A tryptophan on a loop of branched-chain amino acid aminotransferase marked the site addressed by a 73-residue minibinder. The binder's third and fourth helices lay against the enzyme, and its C-terminal tail ran past this tryptophan. All structures and binding outcomes described here were computed, not measured.

Target sequence: MNEDSPHIAHLDGRPATTDDLGPLAFSGHAHFTAAQIRDGRIRGLDLHLERLRSASVELFGRALPEDVVRARLRTALDEGPADMSLTATVSSTAGEFSAAEGEPTLLVRTGPPSSGPDGPLALAAVEHERFLPHIKHVGEVAKTHLLRQAVADGFDDAAFLDREGRFSEATIWNLVFWDGESVVWPEARILTGTTLGIVRRQLDALGIGQRVAPVTPDDLPALAGAAVMNSWNPGIPVHRIGSTDLPAAPRFLQTLHRAYTAEPPTAP

Starting binder: MYLSDQIDDMNEDERRGVLQYIIEEKGMPEETLRKRFENHGVSPDPSDEELRRFAKRTAHLVELAENGEFDAQ

Computed backbone of the complex, before any changes:
């Protein structure tokens, strides 16, 4: 067969049909998580499960039981190779523009594994605030639009500035900085990425200094490094944000990767 | 198979050909590619290693856009 793995799609633990997928193609009231599967295992599974639970409670008034989500993930992993990309998307059976509660549904899709680009990346600095930034929802047309504008302007992606002039996150990444002594997490309203959560707790466990602080464009020249992270990669170097260069910081990147690697992977 | 995965095995002329292919067949405006050189601090006459890394990053960017991968944050 094709050496590129086909995508596998399961709705509620069974192969999805065309009839299953049609309504989901137009569902805007949905949320998801994305993970890298390695040797049939996942780092930060507890963080992924909590992300899905809390978003479902907020959006739908209820959540799938954790043991059901775990079982659906196990089924998808058992049917695929040991290394994969995976998304799990939760939608509701209720009408999108209705206040009625429905039943949550879970679509699990898999595809080839990814570790993202090598970098270093150049990011445009763009004014934008996501609606419900703590939820990984599907309604992110603005992220796509701003990404495309940044690419047209010769960047790899866009980093967002909030109304207070603080860097928050990028289109598909959390931002992280190095001040020369500590890892610095932006203080702003963000999606708390699962990789960010892993690295934060593992830095604590390793006794490595970290802090949360506002980071503005005026702060960038004094920083000793910058990186982005998501479920592909715990640290991809960033060497420019807007018009400001940031130095290479190989020990900073090594620290992020070391923290991530310290996280034990688990099976669902 | 992704073109960006093949870059390491190419010679200099093939890597320049990838950039030209991105302009001609993938529709990246020449102005956008020029801005990429500037924003990445890449010499107009890059070393072999600079060219390799730049071509790989640029091909990967185009491939991500084409494949519609989900937001991995």
């Amino acid at each position: 067969m094709n050496e590129d793995s086909p995508h596998i799609a399961h709705l509620d633990g069974r192969p999805a049909t065309t009839d299953d997928l049609g309504p989901l193609a137009f569902s805007g009231h949905a949320h998801f998580t994305a993970a890298q599967i390695r040797d049939g295992r996942i780092r930060g599974l507890d963080l992924h499960l909590e992300r899905l639970r809390s978003a479902s409670v907020e959006l739908f008034g209820r959540a799938l039981p954790e043991d059901v989500v775990r079982a659906r993930l196990r089924t998808a992993l058992d049917e695929g190779p040991a290394d994969m990309s995976l998304t799990a998307t939760v939608s509701s059976t209720a009408g999108e523009f209705s206040a009625a509660e429905g039943e949550p549904t879970l679509l699990v899709r898999t595809g080839p594994p990814s570790s993202g680009p090598d970098g270093p990346l150049a990011l445009a600095a763009v004014e934008h605030e996501r609606f419900l930034p703590h939820i990984k929802h599907v309604g992110e047309v603005a992220k796509t639009h701003l990404l495309r504008q940044a690419v047209a302007d010769g960047f790899d992606d866009a980093a967002f500035l909030d109304r207070e002039g603080r860097f928050s996150e990028a289109t598909i990444w959390n931002l992280v900085f190095w001040d020369g002594e500590s890892v610095v997490w932006p203080e702003a309203r963000i999606l708390t990425g699962t990789t960010l959560g892993i690295v934060r707790r593992q830095l604590d466990a390793l006794g490595i200094g970290q802090r949360v602080a506002p980071v503005t464009p005026d702060d960038l020249p004094a920083l000793a490094g910058a990186a982005v992270m998501n479920s592909w990669n715990p640290g991809i170097p960033v060497h420019r944000i807007g018009s400001t260069d940031l130095p290479a910081a190989p020990r900073f990147l090594q620290t992020l990767h070391r923290a991530y690697t310290a996280e034990p992977p688990t099976a669902p | 198979m992704y073109l960006s995965d093949q870059i390491d095995d190419m010679n200099e002329d093939e890597r320049r050909g990838v950039l030209q292919y991105i302009i001609e067949e993938k529709g990246m405006p020449e102005e956008t590619l020029r801005k990429r050189f500037e924003n990445h601090g890449v010499s107009p006459d890059p070393s072999d290693e600079e060219l390799r890394r730049f071509a790989k990053r640029t091909a990967h960017l185009v491939e991500l856009a084409e494949n519609g991968e989900f937001d991995a944050q």

The first step combined K35A, K56L and Q73A. The binder's Lys35 and Lys56 had formed salt bridges with target Asp153 and Asp118, respectively. Its terminal Gln73 had hydrogen-bonded to target Arg51, Glu169 and Ile172 while resting against Trp173, Asn174 and Leu191. The mutant was predicted to bind far less avidly than the starting design. It could not be placed reliably on the target, so the loss could not be traced to any one swap.

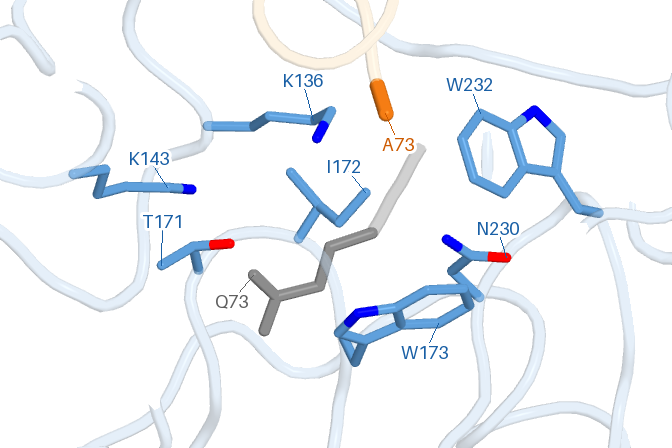
The Q73A swap, with the variant laid onto the earlier design's pose, shows the old side chain in gray, the new one in orange and target residues, including Ile172, Trp173 and Trp232, in blue. Here and below, any dashes link polar atoms that lie close in one sampled model; the text goes by what most predictions agree on, which may be fewer bonds.

The next step, Q73D, changed only that terminal glutamine. Modelled binding dropped steeply. Asp73 formed salt bridges with target Arg51 and Lys136 but left the Ile172 and Trp173 surface, and the binder's Asp71 lost its own bonds to Lys136. The new carboxylate probably competed with Asp71 while giving up the packing that glutamine had supplied.

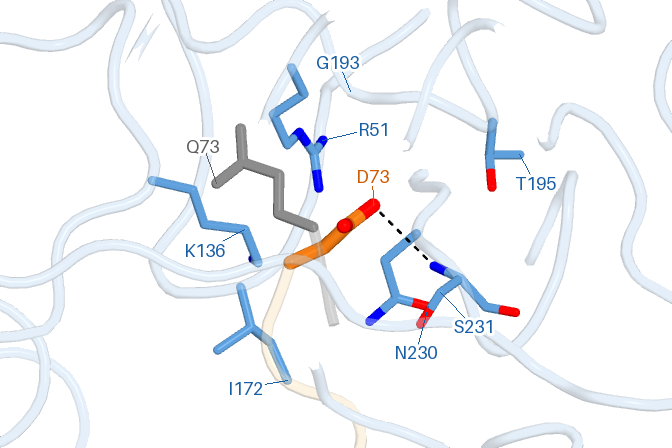
The Q73D swap is shown with target Arg51, Lys136, Asn230 and Ser231.

K35Y, H40R and A72S were then made together. Besides the Lys35 salt bridge, this step involved binder His40, which had hydrogen-bonded to target Asp156 and His239, and binder Ala72, which had touched target Asn230 and Trp232 and bonded through its backbone to Ser231. The combination seemed to hurt predicted binding badly. No dependable bound arrangement emerged, leaving the responsible swap unknown.

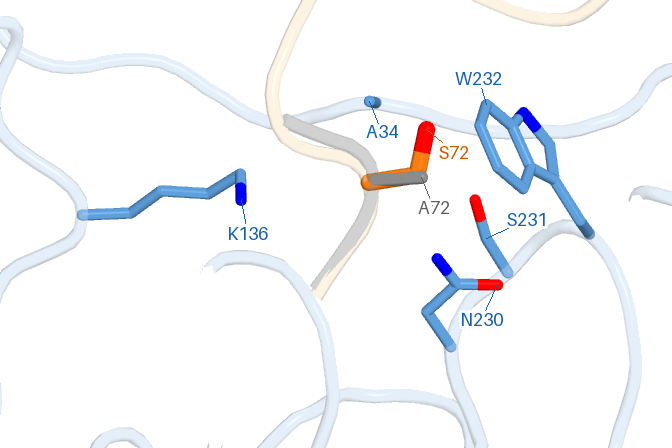
The A72S swap is shown with target Asn230, Ser231 and Trp232.

Q73M replaced the amide that had bonded to target Glu169 with a thioether. Predicted affinity stood about level with that of the starting design, which was retained. Met73 lay against target Glu169, Ile172, Trp173, Asn174 and Leu191, and its backbone bonded to Arg51 and Lys136. An uncharged side chain filling the same space could apparently do without the hydrogen bond to Glu169.

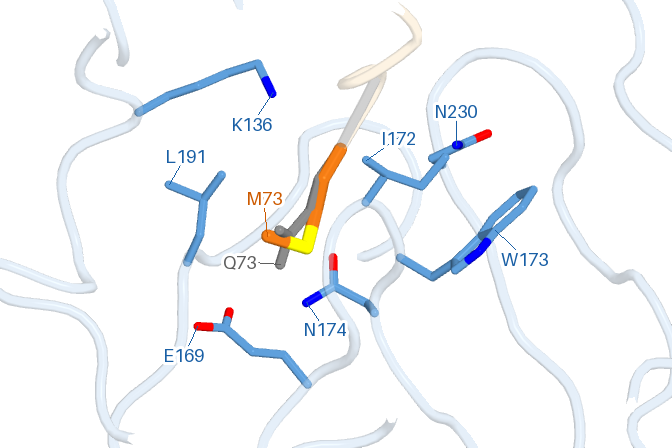
The Q73M swap is shown with target Glu169, Ile172, Trp173 and Leu191.

The following step joined K26R, S43D and D71W. Binder Lys26 and Ser43 had made no lasting contact with the target, whereas Asp71 had formed salt bridges with target Lys136 and Lys143 and touched Phe32 and Ile172. This mutant was expected to bind far less avidly than the starting design. Trp71 only grazed Ile172, and binder Ala72 lost its hydrogen bonds to target Ser231. A tail dislodged by the bulky ring was a plausible cause, although the other swaps were not tested apart.

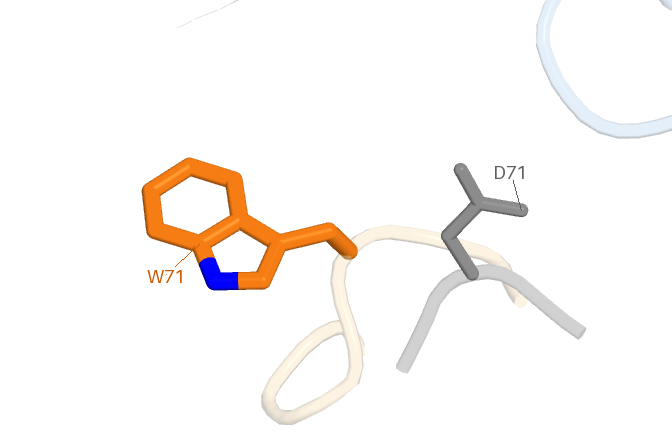
The D71W swap is shown with the old binder laid onto the new pose and no target residue near enough to draw.

Q73Y put an aromatic ring in place of the glutamine beside target Ile172 and Trp173. Binding held roughly steady in the model, and the swap was not kept. Tyr73 settled against target Phe32, Lys136, Ile172 and Trp232. Binder Asp71 lost its salt bridges, while binder Phe70 gained contact with target Leu86, Thr110 and Gly111. The added packing may have offset the lost charge pairs.

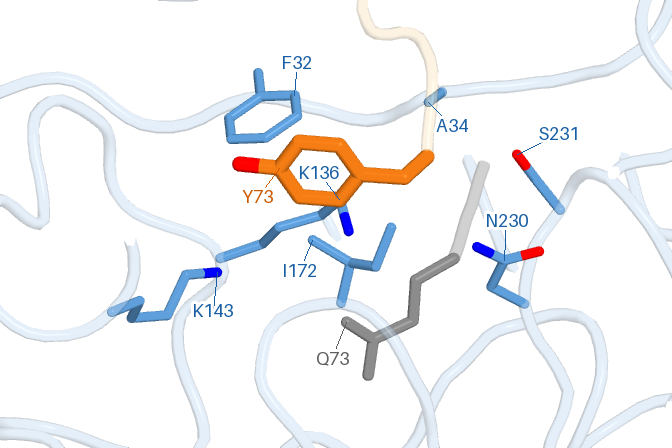
The Q73Y swap is shown with target Phe32, Lys136 and Ile172, with the old binder laid onto the new pose.

L64M altered a leucine on the binder's fourth helix that had no persistent partner on the target. The swap seemed to help predicted binding, and the variant became the best design so far. Met64 reached target Pro117 and Trp232. Methionine is longer and more flexible than leucine, which probably let it span the gap to these nonpolar rings.

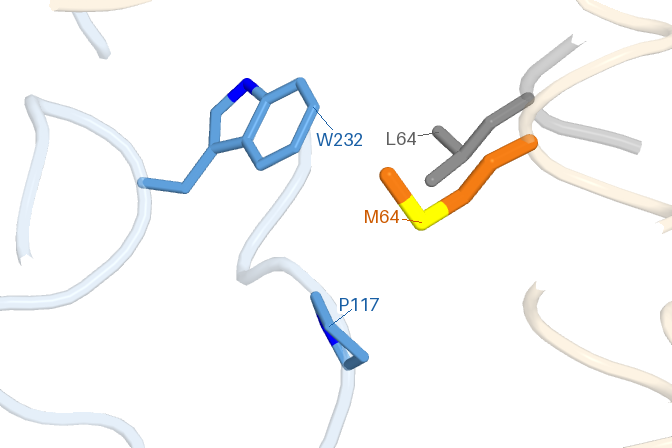
The L64M swap is shown with target Pro117 and Trp232.

With Met64 carried forward, R36W replaced a third-helix arginine that had rested on target Gly154 and paired with Asp156. Computed affinity fell far below that of the best design so far. The model found no trustworthy placement for this variant. Tryptophan cannot form the salt bridge, and its rigid ring may also have fitted poorly against the target loop.

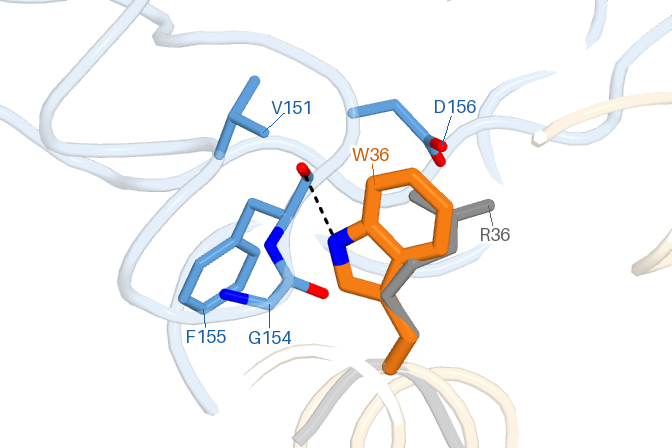
The R36W swap is shown with target Val151, Gly154, Phe155 and Asp156.

E69F changed a tail glutamate that had leaned on target Trp232. The mutant was predicted to bind much as the best design so far did, and Glu69 stayed. Phe69 touched the same tryptophan, suggesting that this contact neither required a charge nor gained much from a ring.

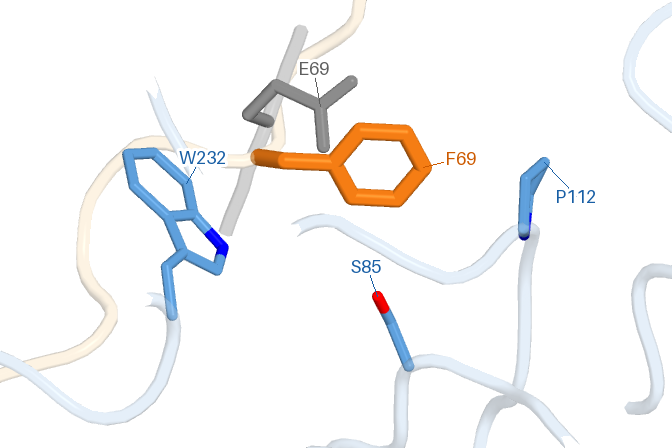
The E69F swap is shown with target Ser85, Pro112 and Trp232.

K56H, H60V and D71Y came in one step. Binder Lys56 had paired with target Asp118, His60 had lain on target Gly116 and Pro117, and Asp71 had engaged target Lys136 and Lys143. Modelled binding dropped. His56 scarcely reached Asp118, Val60 still touched Pro117, and Tyr71 turned to target Trp232, while binder Ala72 lost its hold on Ser231 and Trp232. Lost charge pairs and a shifted tail could both have contributed.

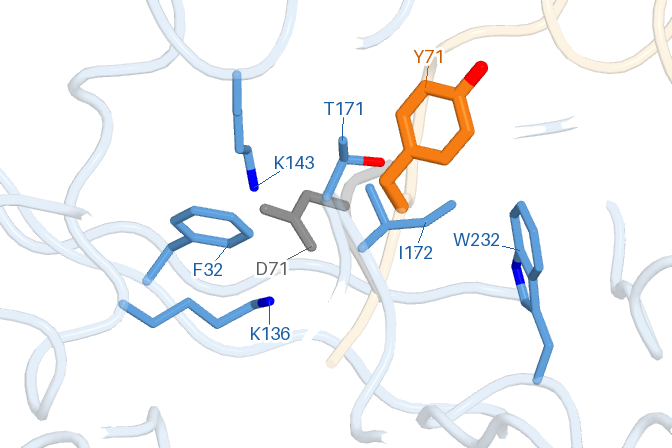
The D71Y swap is shown with target Lys136, Lys143, Ile172 and Trp232.

Another step combined L61S, F70W and D71E. Binder Leu61 had touched target Val151 and Asp156, Phe70 had covered target Ala34, Ser85 and Thr87, and Asp71 had held the same lysines. The set appeared to harm predicted binding severely. Trp70 spread over more of the target, including Arg109 to Gly111, but Ser61 only brushed Asp156, and Glu71 touched Ile172 without forming salt bridges. Keeping the negative charge thus did not guarantee the pairing, although no single swap could be blamed.

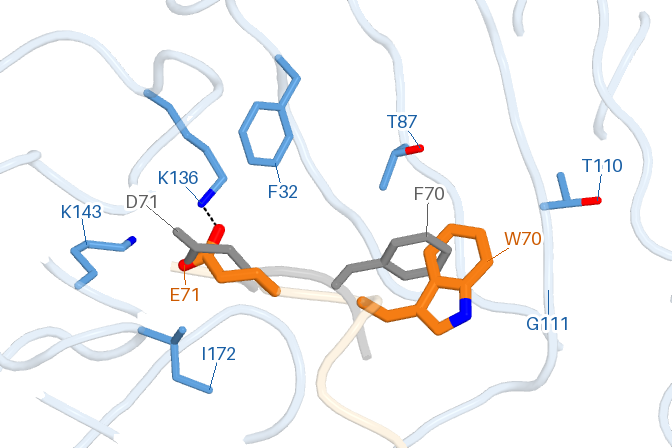
The F70W and D71E swaps are shown with target Thr87, Thr110, Lys136, Lys143 and Ile172.

H60Q exchanged only the histidine lying on target Gly116 and Pro117. Predicted affinity stood above that of the best design so far, and Gln60 was carried forward with Met64. The glutamine stayed against Pro117 and added a hydrogen bond to the backbone of target Asp118. Its flexible amide probably reached a partner that the histidine ring could not.

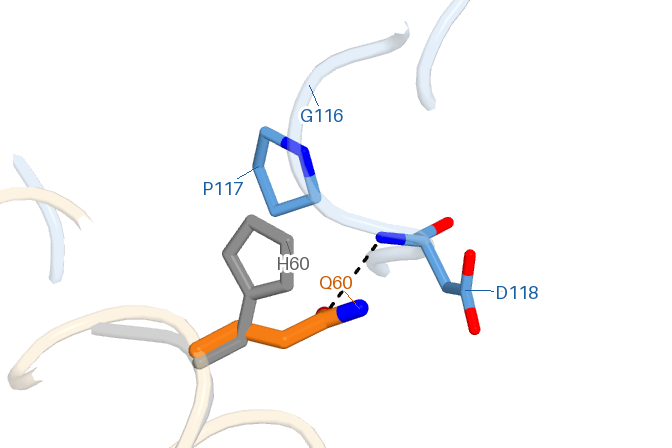
The H60Q swap is shown with target Gly116, Pro117 and Asp118.

I23V, R57A and F70P followed. Binder Ile23 had made no regular target contact, Arg57 had lain along target Gly119 and Pro120 and bonded to the latter's backbone, and Phe70 had touched target Thr87. The mutant was expected to bind more avidly than the best design so far, and all three swaps were kept. Neither Val23 nor Ala57 held on to the target, while Pro70 still met Thr87, so the contacts did not explain the gain. Proline may have stiffened the tail, but its effect was not isolated.

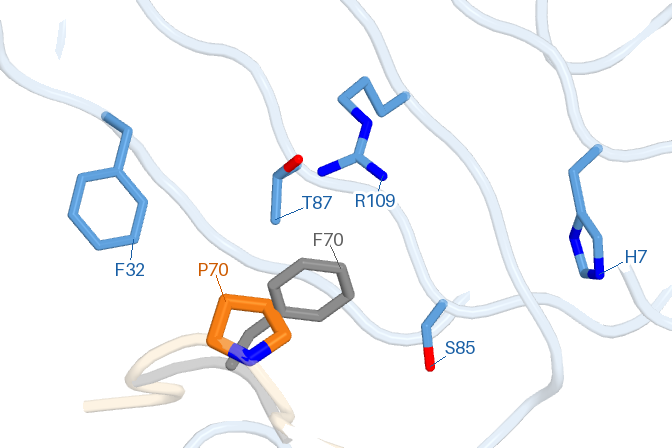
The F70P swap is shown with target Phe32, Ser85, Thr87 and Arg109.

On this background, Q73H replaced the glutamine still bonded to target Arg51, Glu169 and Ile172. Computed binding held about steady, so Gln73 remained. His73 preserved the backbone bonds to Arg51 and Ile172, and traded the Glu169 hydrogen bond for bonds to target Asn174 and the backbone of Trp173. The exchange was apparently an even one.

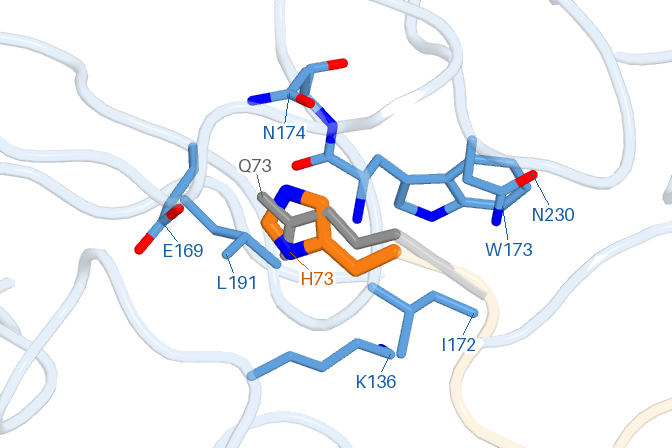
The Q73H swap is shown with target Glu169, Ile172, Trp173 and Asn174.

A72G removed the methyl group from the alanine next to target Asn230 and Trp232. The swap seemed neutral for predicted binding and was not adopted. Gly72 lost that packing but kept the hydrogen bonds to target Ser231, and binder Gln73 gained one to the backbone of target Leu191. Position 72 probably contributed mainly through its backbone.

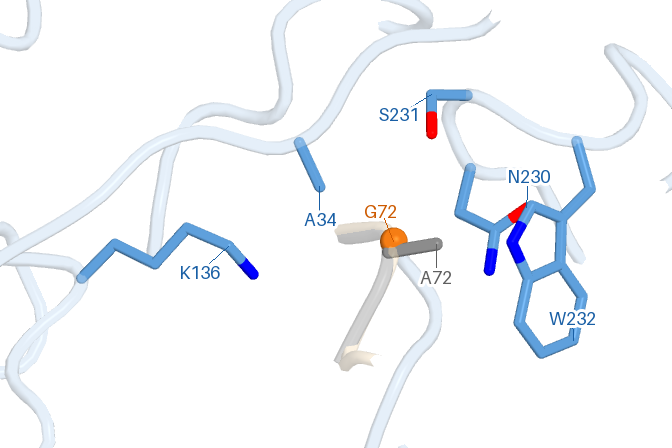
The A72G swap is shown with target Asn230, Ser231 and Trp232.

R36L, N39Q and Q73R were tried together. Binder Arg36 had paired with target Asp156, Asn39 had bonded to the backbone of target Asp153 and Gly154, and Gln73 had bonded to target Glu169. Predicted affinity stood far below that of the best design so far. Leu36 and Gln39 kept their packing but lost their polar bonds, and binder Thr32 and Lys35 lost their bonds to target Ala152 and Asp153. Arg73 paired with Glu169 but came close to the like charges of target Arg130 and Lys143. A loosened third helix and repulsion at the tail may each have played a part.

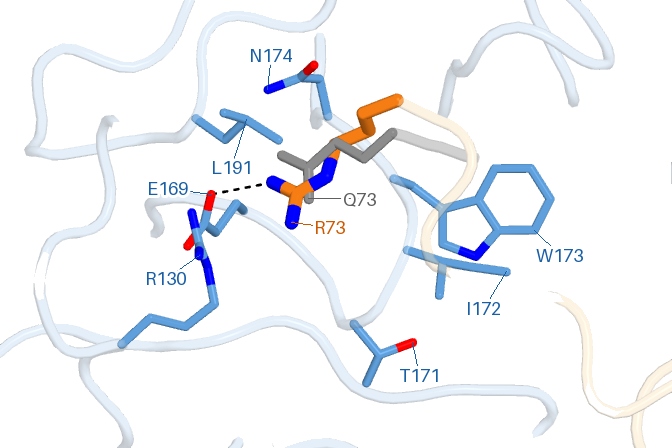
The Q73R swap is shown with target Arg130, Glu169, Ile172 and Trp173.

The best design overall carried I23V, R57A, H60Q, L64M and F70P. It was predicted to bind far better than the starting design, and its interface was modelled with confidence.

Final binder: MYLSDQIDDMNEDERRGVLQYIVEEKGMPEETLRKRFENHGVSPDPSDEELRRFAKATAQLVEMAENGEPDAQ

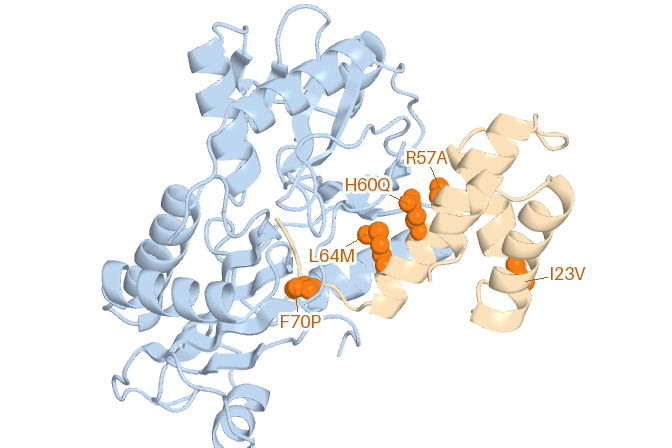
The whole final complex is shown with the target in pale blue, the binder in pale orange and the side chains that differ from the start as orange spheres.

Taken together, the predictions favored a binder that met this target with both helices and the tail. On the third helix, they favored Arg36 opposite target Asp156, with Thr32, Lys35, Asn39 and His40 supplying further polar bonds, although those neighbors were never varied alone. On the fourth, they favored an amide at position 60 to reach the backbone of target Asp118 and a long, flexible nonpolar side chain at 64 against target Pro117 and Trp232. Binder Lys56 and Leu61 remained alongside them, while Val23, Ala57 and Pro70 were supported only as a set.

In the tail, the predictions favored aspartate at 71 facing target Lys136 and Lys143, alanine or glycine at 72 with its backbone on target Ser231, and a sizeable uncharged residue at 73, where glutamine, methionine, tyrosine and histidine served about equally. Position 69 accepted either glutamate or phenylalanine. The clearest swaps to avoid were tryptophan at 36 and aspartate at 73, and every combination that replaced Asp71 or Lys35 also lowered predicted binding.